Engineer: The target is an anti-sigma factor antagonist from Streptomycetaceae: MDDGAGPAPRDLCIAHTVHPGAYLLTLHGTADAHTTEGLEDDFGYATAYGPRLVVDLSALTHGDETLLGLLVHARRFHDVELVGPLTPRFQRRLETAGVTAWFTVHPTLAAALNR

The starting minibinder is: SEREELRRELLSKLRALVRSGDPEEQEELQREIAEIYEELFFEGPAELFAVLREEEEAGSEESQAVRRAFWQAVLPALDGGGSGEFRRFARAHQ

Predicted starting complex, target first:
């Protein structure tokens, strides 16, 4: 009955972790205009702990232009670094927007946190 | 809502820009796009970035051109190279 009813609901899970020298946000699932409502507030919590914001995107299965724009905007307040691997589609979004060089993308979380 | 209307208008003008072959029309559209961008950004940056959601789903060559035109219009303000929110924030919070 529901096989052709439309897409399943999408979810985004966001975890906050404080590390020495970095505030870590881990995004799991789907990030788009609907699921990233309030993500700016999540970025804002990092301000209390220092300038470095690490956003782990390695478990992100989908990220759209809204997520990209929010990450670019966050650079106003933070030294934003990413943890990959990025999905090929999200990597292409960075390339199309011309901001690939704006972000350090670490190959693993351990690499980001051991700097 | 007013924000939804602005988003639709911005997307419509971006599509018109990528379809235009007339330099004078392109220049006018770029001015109009910049005005709407600033209004949406003032109201909330997430509303600005959500503009491309429908184009993203389409996936056509025109949709790719629209996405490029969007970023070309907004990146100078976000980077702070042409001035804007980033430089004002950095100076105010030093």
């Amino acid at each position: 009955m529901d096989d052709g009813a439309g897409p399943a609901p999408r979810d985004l899970c966001i975890a906050h972790t404080v590390h020495p020298g970095a505030y870590l946000l881990t995004l799991h699932g789907t990030a788009d205009a609907h699921t990233t409502e309030g993500l700016e507030d999540d970025f804002g919590y990092a301000t209390a702990y220092g300038p470095r914001l690490v956003v782990d995107l390695s478990a992100l299965t989908h990220g759209d232009e809204t997520l990209l724009g929010l990450l670019v905007h966050a650079r106003r307040f933070h030294d934003v670094e990413l943890v990959g691997p990025l999905t090929p589609r999200f990597q292409r979004r960075l390339e199309t927007a011309g901001v690939t060089a704006w972000f350090t993308v670490h190959p693993t979380l351990a690499a980001a946190l051991n700097r | 809502s007013e924000r939804e209307e602005l988003r639709r208008e911005l997307l419509s003008k971006l599509r018109a820009l990528v379809r235009s072959g007339d330099p004078e029309e392109q220049e006018e559209l770029q001015r109009e796009i910049a005005e709407i961008y600033e209004e949406l950004f003032f109201e909330g940056p997430a509303e600005l970035f959500a503009v491309l959601r429908e184009e993203e789903e389409a996936g056509s060559e025109e949709s790719q051109a629209v996405r490029r035109a969007f970023w070309q219009a907004v990146l100078p303000a976000l980077d702070g190279g042409g001035s804007g929110e980033f430089r004002r924030f950095a100076r105010a919070h030093q």

Where do they meet?

Analyst: Mainly along the target's helical stretch from Glu65 to Arg76, and around its Arg93, Ala97, Val99 and Trp102. Every structure and effect here is computed, and none rests on a binding measurement.

Engineer: The starting design is our first incumbent, the best so far. Binder Trp71 hydrogen-bonds to target Glu65 and packs against target Leu68, Gly69 and Ala97, while binder Leu78 touches target Val72. Does predicted binding rise after Trp71→Ile with Leu78→Gln?

Analyst: No, it falls sharply, with no reliable pose. Isoleucine cannot make that hydrogen bond and glutamine is less hydrophobic than leucine, so either could be responsible.

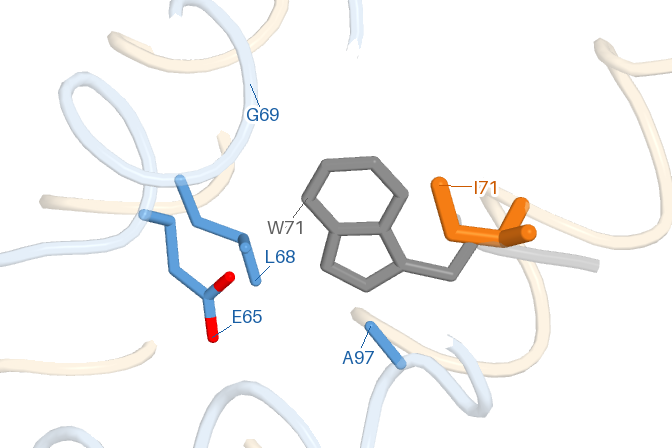
Trp71→Ile beside target Glu65, Leu68, Gly69 and Ala97, with the old side chain gray, the new one orange and target residues blue. The close-ups each come from a single predicted structure, whose polar contacts are dashed; a bond that most other predictions lack is treated as absent in the text.

Engineer: Binder Asp79 rests against target Trp102. Up, down or flat for Asp79→Glu?

Analyst: Down, in the prediction, and the placement becomes uncertain. The charge is unchanged, so the extra length may suit this loop poorly.

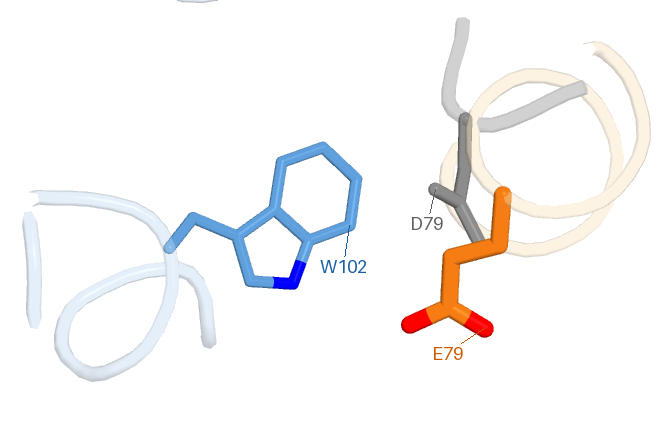
Asp79→Glu near target Trp102.

Engineer: Binder Pro45 touches target His73, and binder Arg67 forms a salt bridge with target Glu65. Would Pro45→Lys with Arg67→Ala be stronger or weaker?

Analyst: Predicted weaker, without a dependable pose. Alanine cannot keep the bridge, and lysine puts a flexible charge in place of a compact ring. Their effects cannot be separated.

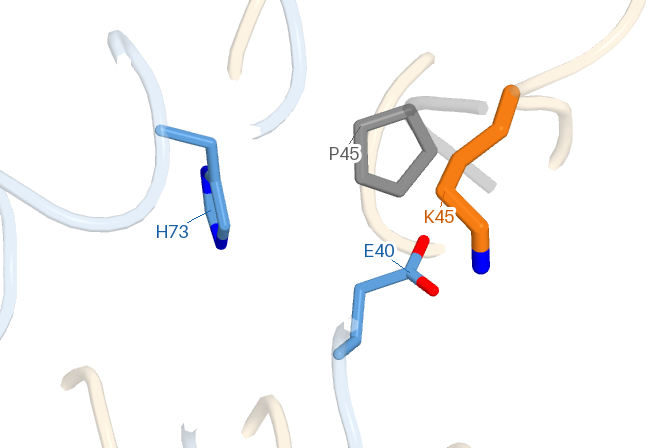
Pro45→Lys near target Glu40 and His73.

Engineer: Binder Glu56 makes a salt bridge with target Arg93. Does Glu56→His raise the modelled affinity?

Analyst: No, it drops steeply, and the binder cannot be placed with confidence. Histidine lacks the negative charge, which suggests that pairing with this arginine matters.

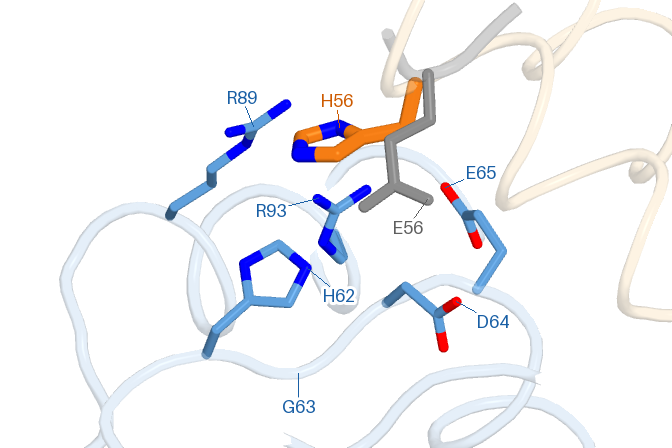
Glu56→His near target Asp64, Glu65, Arg89 and Arg93.

Engineer: Back to binder Trp71, with its hydrogen bond to target Glu65 and its packing on target Leu68, Gly69 and Ala97. Is Trp71→Tyr up, down or flat?

Analyst: Predicted far up, and it becomes the incumbent. Tyr71 keeps the hydrogen bond and packs against target Glu65, Leu68, Val72, Ala97 and Val99. The pose shifts: binder Tyr37 now hydrogen-bonds to target His73 and binder Glu38 pairs with target Arg76, while binder Ala77 and Glu85 let go of that arginine. The smaller ring probably fits the hydrophobic patch better while still offering a hydrogen-bond donor.

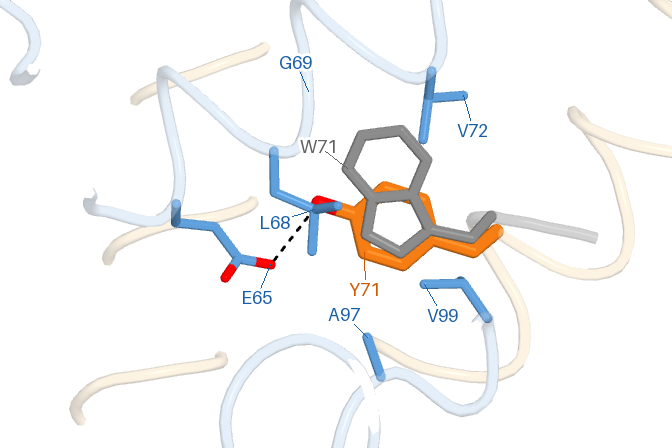
Trp71→Tyr among target Glu65, Leu68, Gly69, Val72, Ala97 and Val99.

Engineer: In that incumbent, binder Glu38 pairs with target Arg76, and binder Phe41 lies against target Glu40 and His73. Stronger or weaker with Glu38→Arg and Phe41→Tyr?

Analyst: Much weaker, as modelled. The pose moves, Arg38 finds no lasting partner, and Tyr41 touches target His73 and Arg76. Reversing the charge beside an arginine is a plausible cause, though the added hydroxyl may contribute.

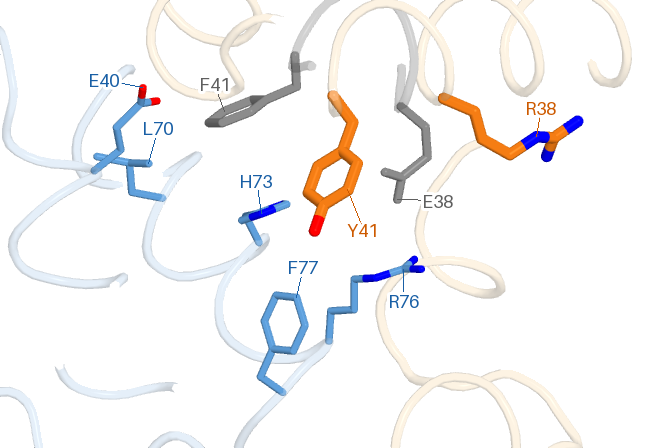
Phe41→Tyr and Glu38→Arg near target Glu40, His73 and Arg76.

Engineer: Does predicted binding rise after Glu38→Asp alone, at that same bridge to target Arg76?

Analyst: No, it stays about flat, so the incumbent stands. Asp38 keeps the bridge, suggesting that charge matters more than length here.

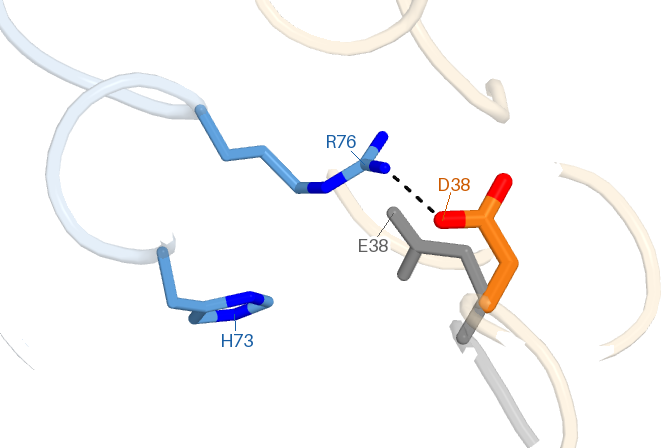
Glu38→Asp beside target His73 and Arg76.

Engineer: Binder Glu28 has no regular target partner, while binder Tyr37 packs against target His73 and hydrogen-bonds to it. Which way does Glu28→Arg with Tyr37→Ile go?

Analyst: Down, by the prediction. Neither new residue holds a contact, and the bridge from binder Glu38 to target Arg76 disappears. Losing the tyrosine is the likelier cause, though it is not isolated.

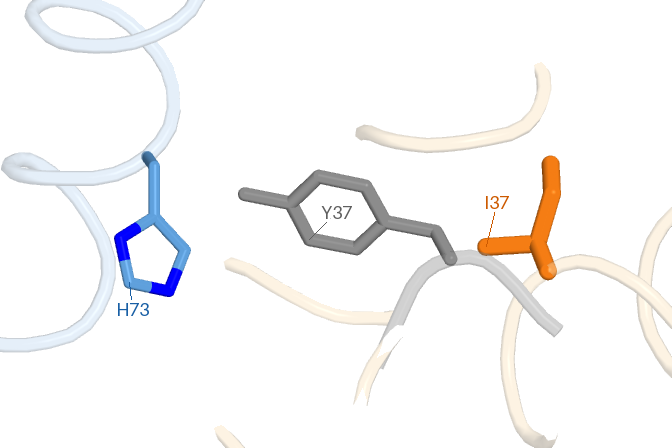
Tyr37→Ile near target His73.

Engineer: Binder Phe41 touches target Glu40 and His73, and binder Leu75 covers target Val72, Val99 and Trp102. Would you call Phe41→Leu with Leu75→Ile stronger or weaker?

Analyst: Weaker, computationally. Leu41 meets target His73 and Arg76, while Ile75 keeps only target Trp102. Both remain hydrophobic, so shape is probably the issue, at one position or both.

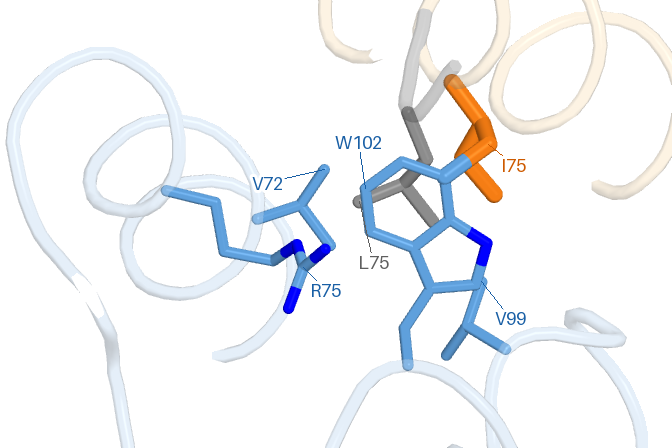
Leu75→Ile near target Val72, Arg75, Val99 and Trp102.

Engineer: Is binding expected to rise with just Leu75→Met, replacing the leucine on those two valines and the tryptophan?

Analyst: No, it is about level, and the incumbent stays. Met75 also keeps only target Trp102, while binder Glu56 gains a bridge to target Arg89. That may compensate, but losing the valine contacts evidently need not be costly.

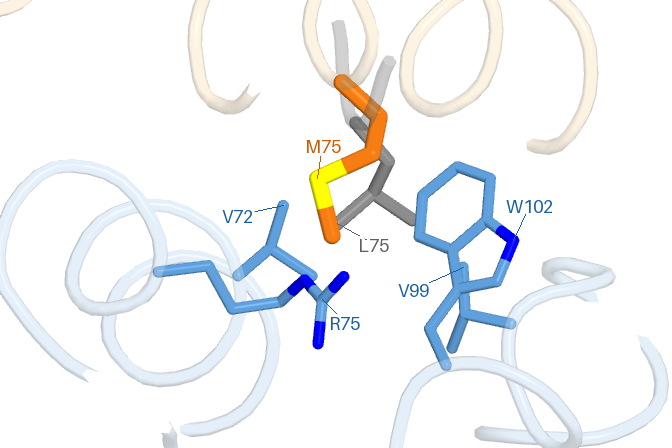
Leu75→Met near target Val72, Arg75, Val99 and Trp102.

Engineer: Binder Phe49 packs against target Gly69 and Leu70, and binder Phe41 against target Glu40 and His73. Up, down or flat for Phe41→Trp with Phe49→Gln?

Analyst: The prediction is down. Trp41 reaches target His73, Arg76 and Phe77. Gln49 hydrogen-bonds to target His73 and the backbone of target Glu65, but leaves target Leu70. Those bonds may not repay the lost hydrophobic packing, or the tryptophan may be too bulky.

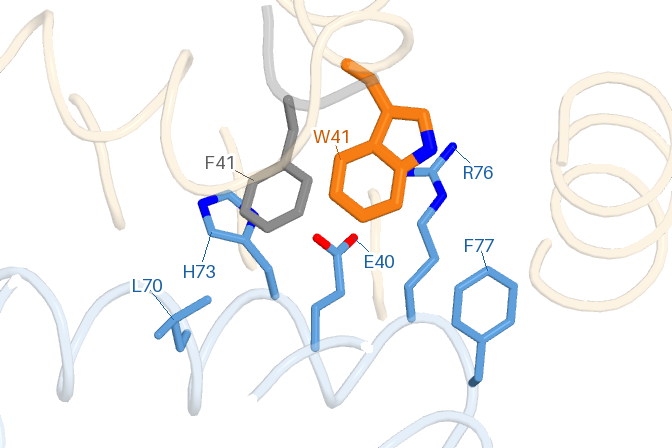
Phe41→Trp near target Glu40, Leu70, His73, Arg76 and Phe77.

Engineer: And Phe41→Lys alone, at the same contact with target Glu40 and His73: stronger or weaker?

Analyst: Far weaker in the model. Lys41 only grazes target His73 and forms no bridge with target Glu40, while binder Phe49 loses target Leu70. This single substitution suggests that the phenyl ring's packing is worth more than a positive charge.

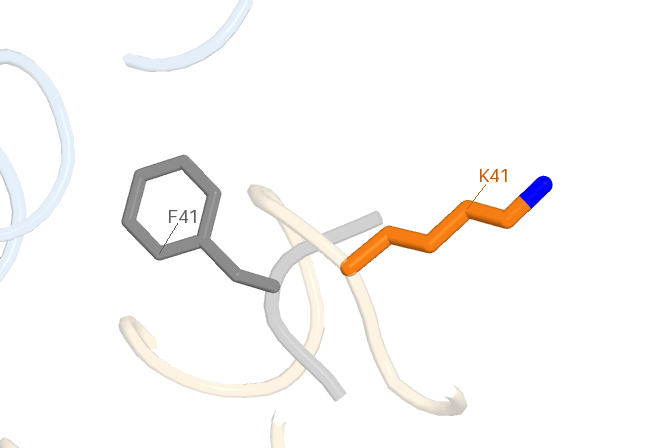
The binder's Phe41→Lys substitution, with no target residue close enough to be drawn.

Engineer: Binder Phe49 sits on target Gly69 and Leu70, and binder Leu78 on target Val72 and Arg76. Does Phe49→Tyr with Leu78→Met increase predicted binding?

Analyst: No, it falls. Tyr49 touches target Thr66 and Gly69 and hydrogen-bonds to the glycine's backbone, but loses target Leu70. Met78 retains only target Arg76. Each gives up a hydrophobic partner, which may explain the decline.

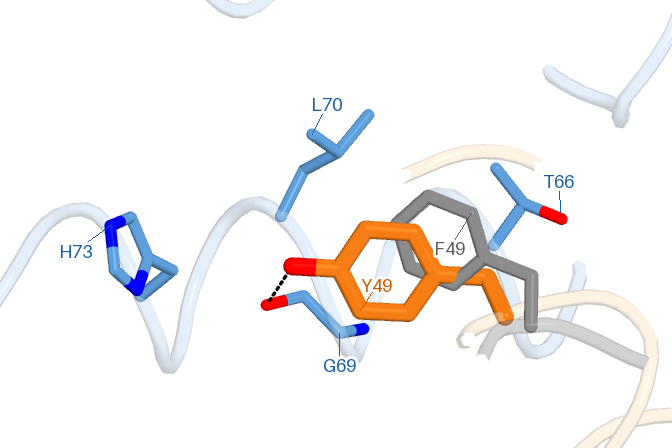
Phe49→Tyr near target Thr66, Gly69, Leu70 and His73.

Engineer: Phe49→Ala with Leu75→Val shortens the binder's ring on target Gly69 and Leu70 and its leucine on target Val72, Val99 and Trp102. Up, down or flat?

Analyst: Predicted steeply down. Ala49 touches only target Thr66, and Val75 only target Trp102. Methionine lost the same contacts at position 75 harmlessly, which points toward the missing ring, though valine's shorter reach could matter too.

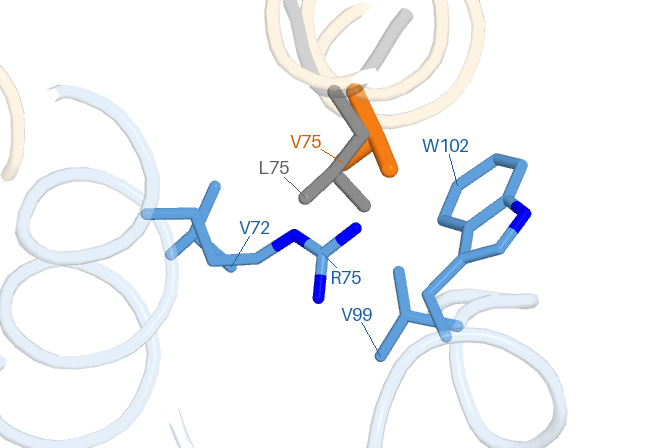
Leu75→Val near target Val72, Arg75, Val99 and Trp102.

Engineer: Binder Tyr37 hydrogen-bonds to target His73. In this incumbent, binder Asp79 pairs with target Arg75 and touches target Trp102. Is Tyr37→Ile with Asp79→Glu stronger or weaker?

Analyst: It is expected to be weaker. Neither replacement keeps a stable contact. Asp79→Glu was also unfavorable alone in the starting design, so the tyrosine's loss cannot take all the blame.

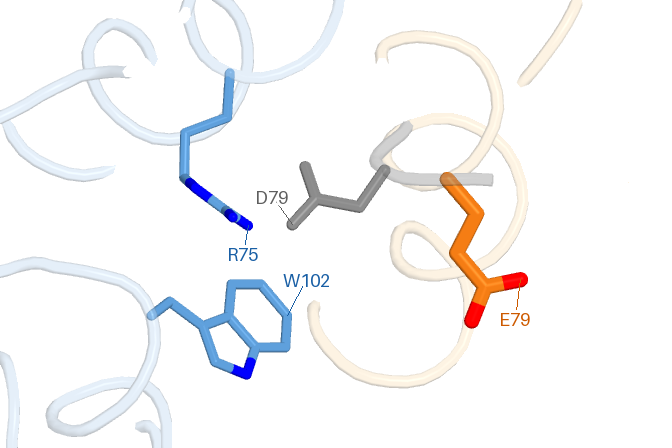
Asp79→Glu near target Arg75 and Trp102.

Engineer: Binder Leu52 just brushes target Glu65. Does computed binding rise after Leu52→Arg?

Analyst: No, it declines. Arg52 also only brushes that glutamate and makes no salt bridge, while binder Glu56 ends up close to it, possibly adding repulsion. An opposite charge nearby does not guarantee a pairing.

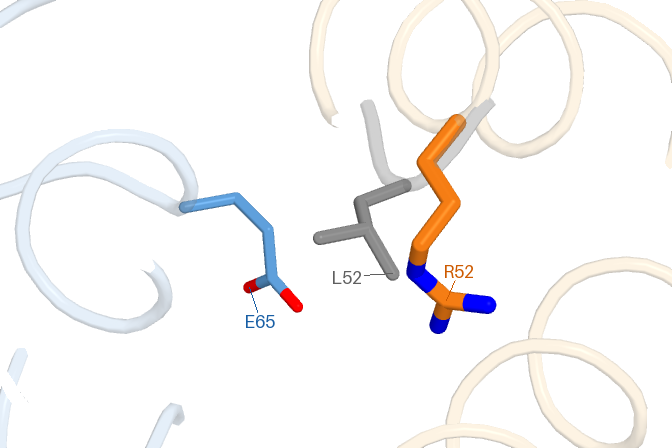
Leu52→Arg near target Glu65.

Engineer: Binder Leu78 packs against target Val72 and Arg76, and binder Ser83 lightly touches that arginine. Which way for Leu78→Trp with Ser83→Pro?

Analyst: Up, as predicted, making this the incumbent. Trp78 merely grazes target Arg75 and Pro83 has no persistent partner, so their own contacts do not explain it. The pose shifts: binder Pro45 meets target Leu70, binder Leu52 packs against target Glu65, and binder Glu56 pairs with target Arg89, while binder Asp79 loses its bridge to target Arg75. A reshaped loop may seat the helices better, but neither substitution can be credited alone.

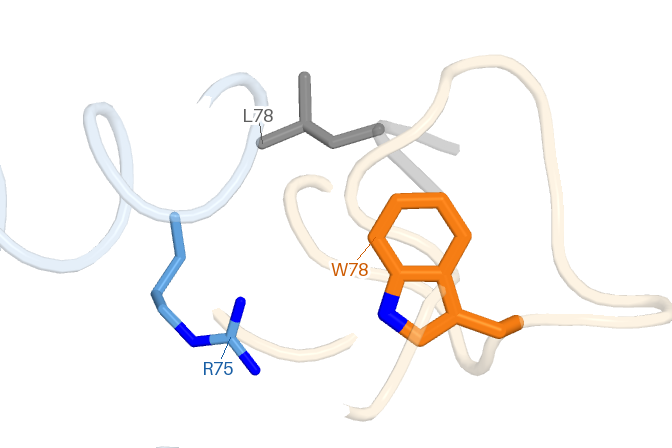
Leu78→Trp near target Arg75.

Engineer: Binder Glu38 still pairs with target Arg76, and binder Phe89 has no consistent contact. Stronger or weaker with Glu38→Asp and Phe89→Tyr?

Analyst: Modelled as weaker. Asp38 keeps the bridge and Tyr89 reaches target Thr47 and Phe77, but binder Phe86 leaves target Arg76 and binder Tyr71 loses target Gly69. Since Glu38→Asp was neutral in the previous incumbent, a tail rearranged by Tyr89 is the likelier cause.

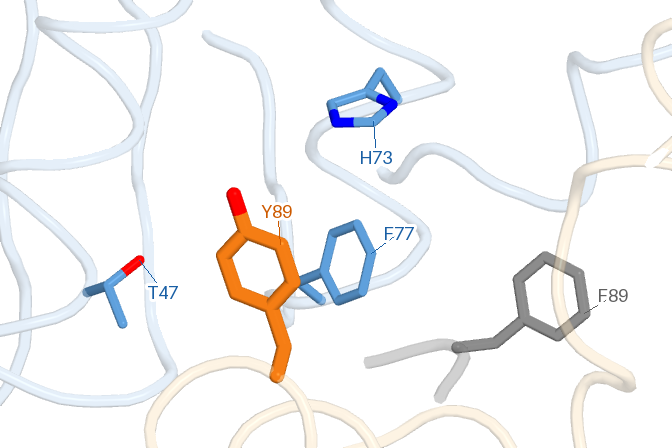
Phe89→Tyr near target Thr47, His73 and Phe77.

Engineer: Binder Tyr37 hydrogen-bonds to target His73 and leans on target Arg76, while binder Phe41 packs against target Leu70 and His73. Does predicted binding rise after Tyr37→Asp with Phe41→Ile?

Analyst: No, it falls a long way. The pose shifts, neither new residue stays in contact, and binder Glu38 loses target Arg76. Removing both rings probably leaves this end of the interface unsupported.

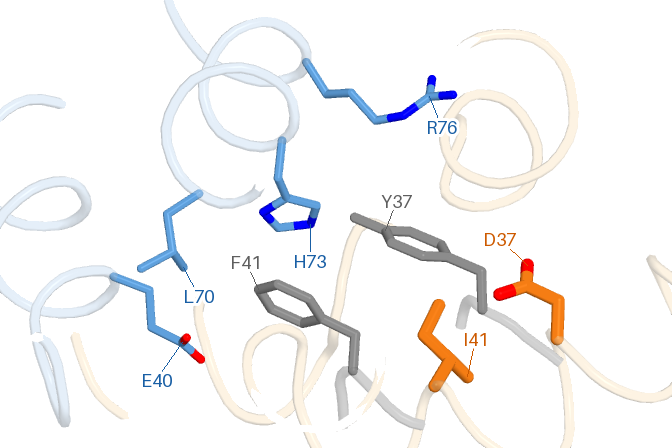
Phe41→Ile and Tyr37→Asp near target Glu40, Leu70, His73 and Arg76.

Engineer: Which design comes out best overall?

Analyst: The one carrying Trp71→Tyr, Leu78→Trp and Ser83→Pro. It is predicted to bind far better than the start, with a confidently modelled interface. Its sequence is: SEREELRRELLSKLRALVRSGDPEEQEELQREIAEIYEELFFEGPAELFAVLREEEEAGSEESQAVRRAFYQAVLPAWDGGGPGEFRRFARAHQ

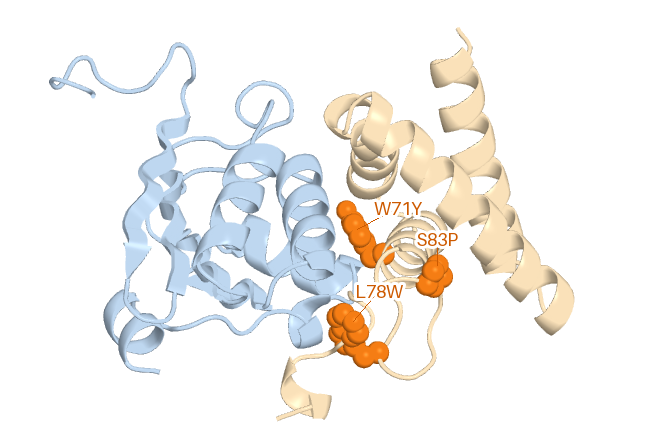
The final complex, with the target pale blue, the binder pale orange and side chains that differ from the start as orange spheres.

Engineer: What does this target want from a binder?

Analyst: Most clearly, the predictions favor tyrosine at binder position 71, hydrogen-bonding to target Glu65 and covering the patch around target Leu68, Val72, Ala97 and Val99. They also favor binder Phe41 against target Leu70 and His73. Binder Tyr37 at that histidine and binder Phe49 over target Gly69 and Leu70 look worth keeping, although they were only changed in pairs.

For charge, they favor binder Glu56 facing target Arg89 and Arg93, an acid at binder position 38 facing target Arg76 and, less certainly, binder Arg67 facing target Glu65. In the binder's loop, they support leucine or methionine at 75 against target Trp102, aspartate over glutamate at 79, and Trp78 with Pro83 as a pair.

They argue against removing those acidic charges, placing lysine at 41 or arginine at 52, and trading the interface rings for small or polar side chains, even when new hydrogen bonds appear.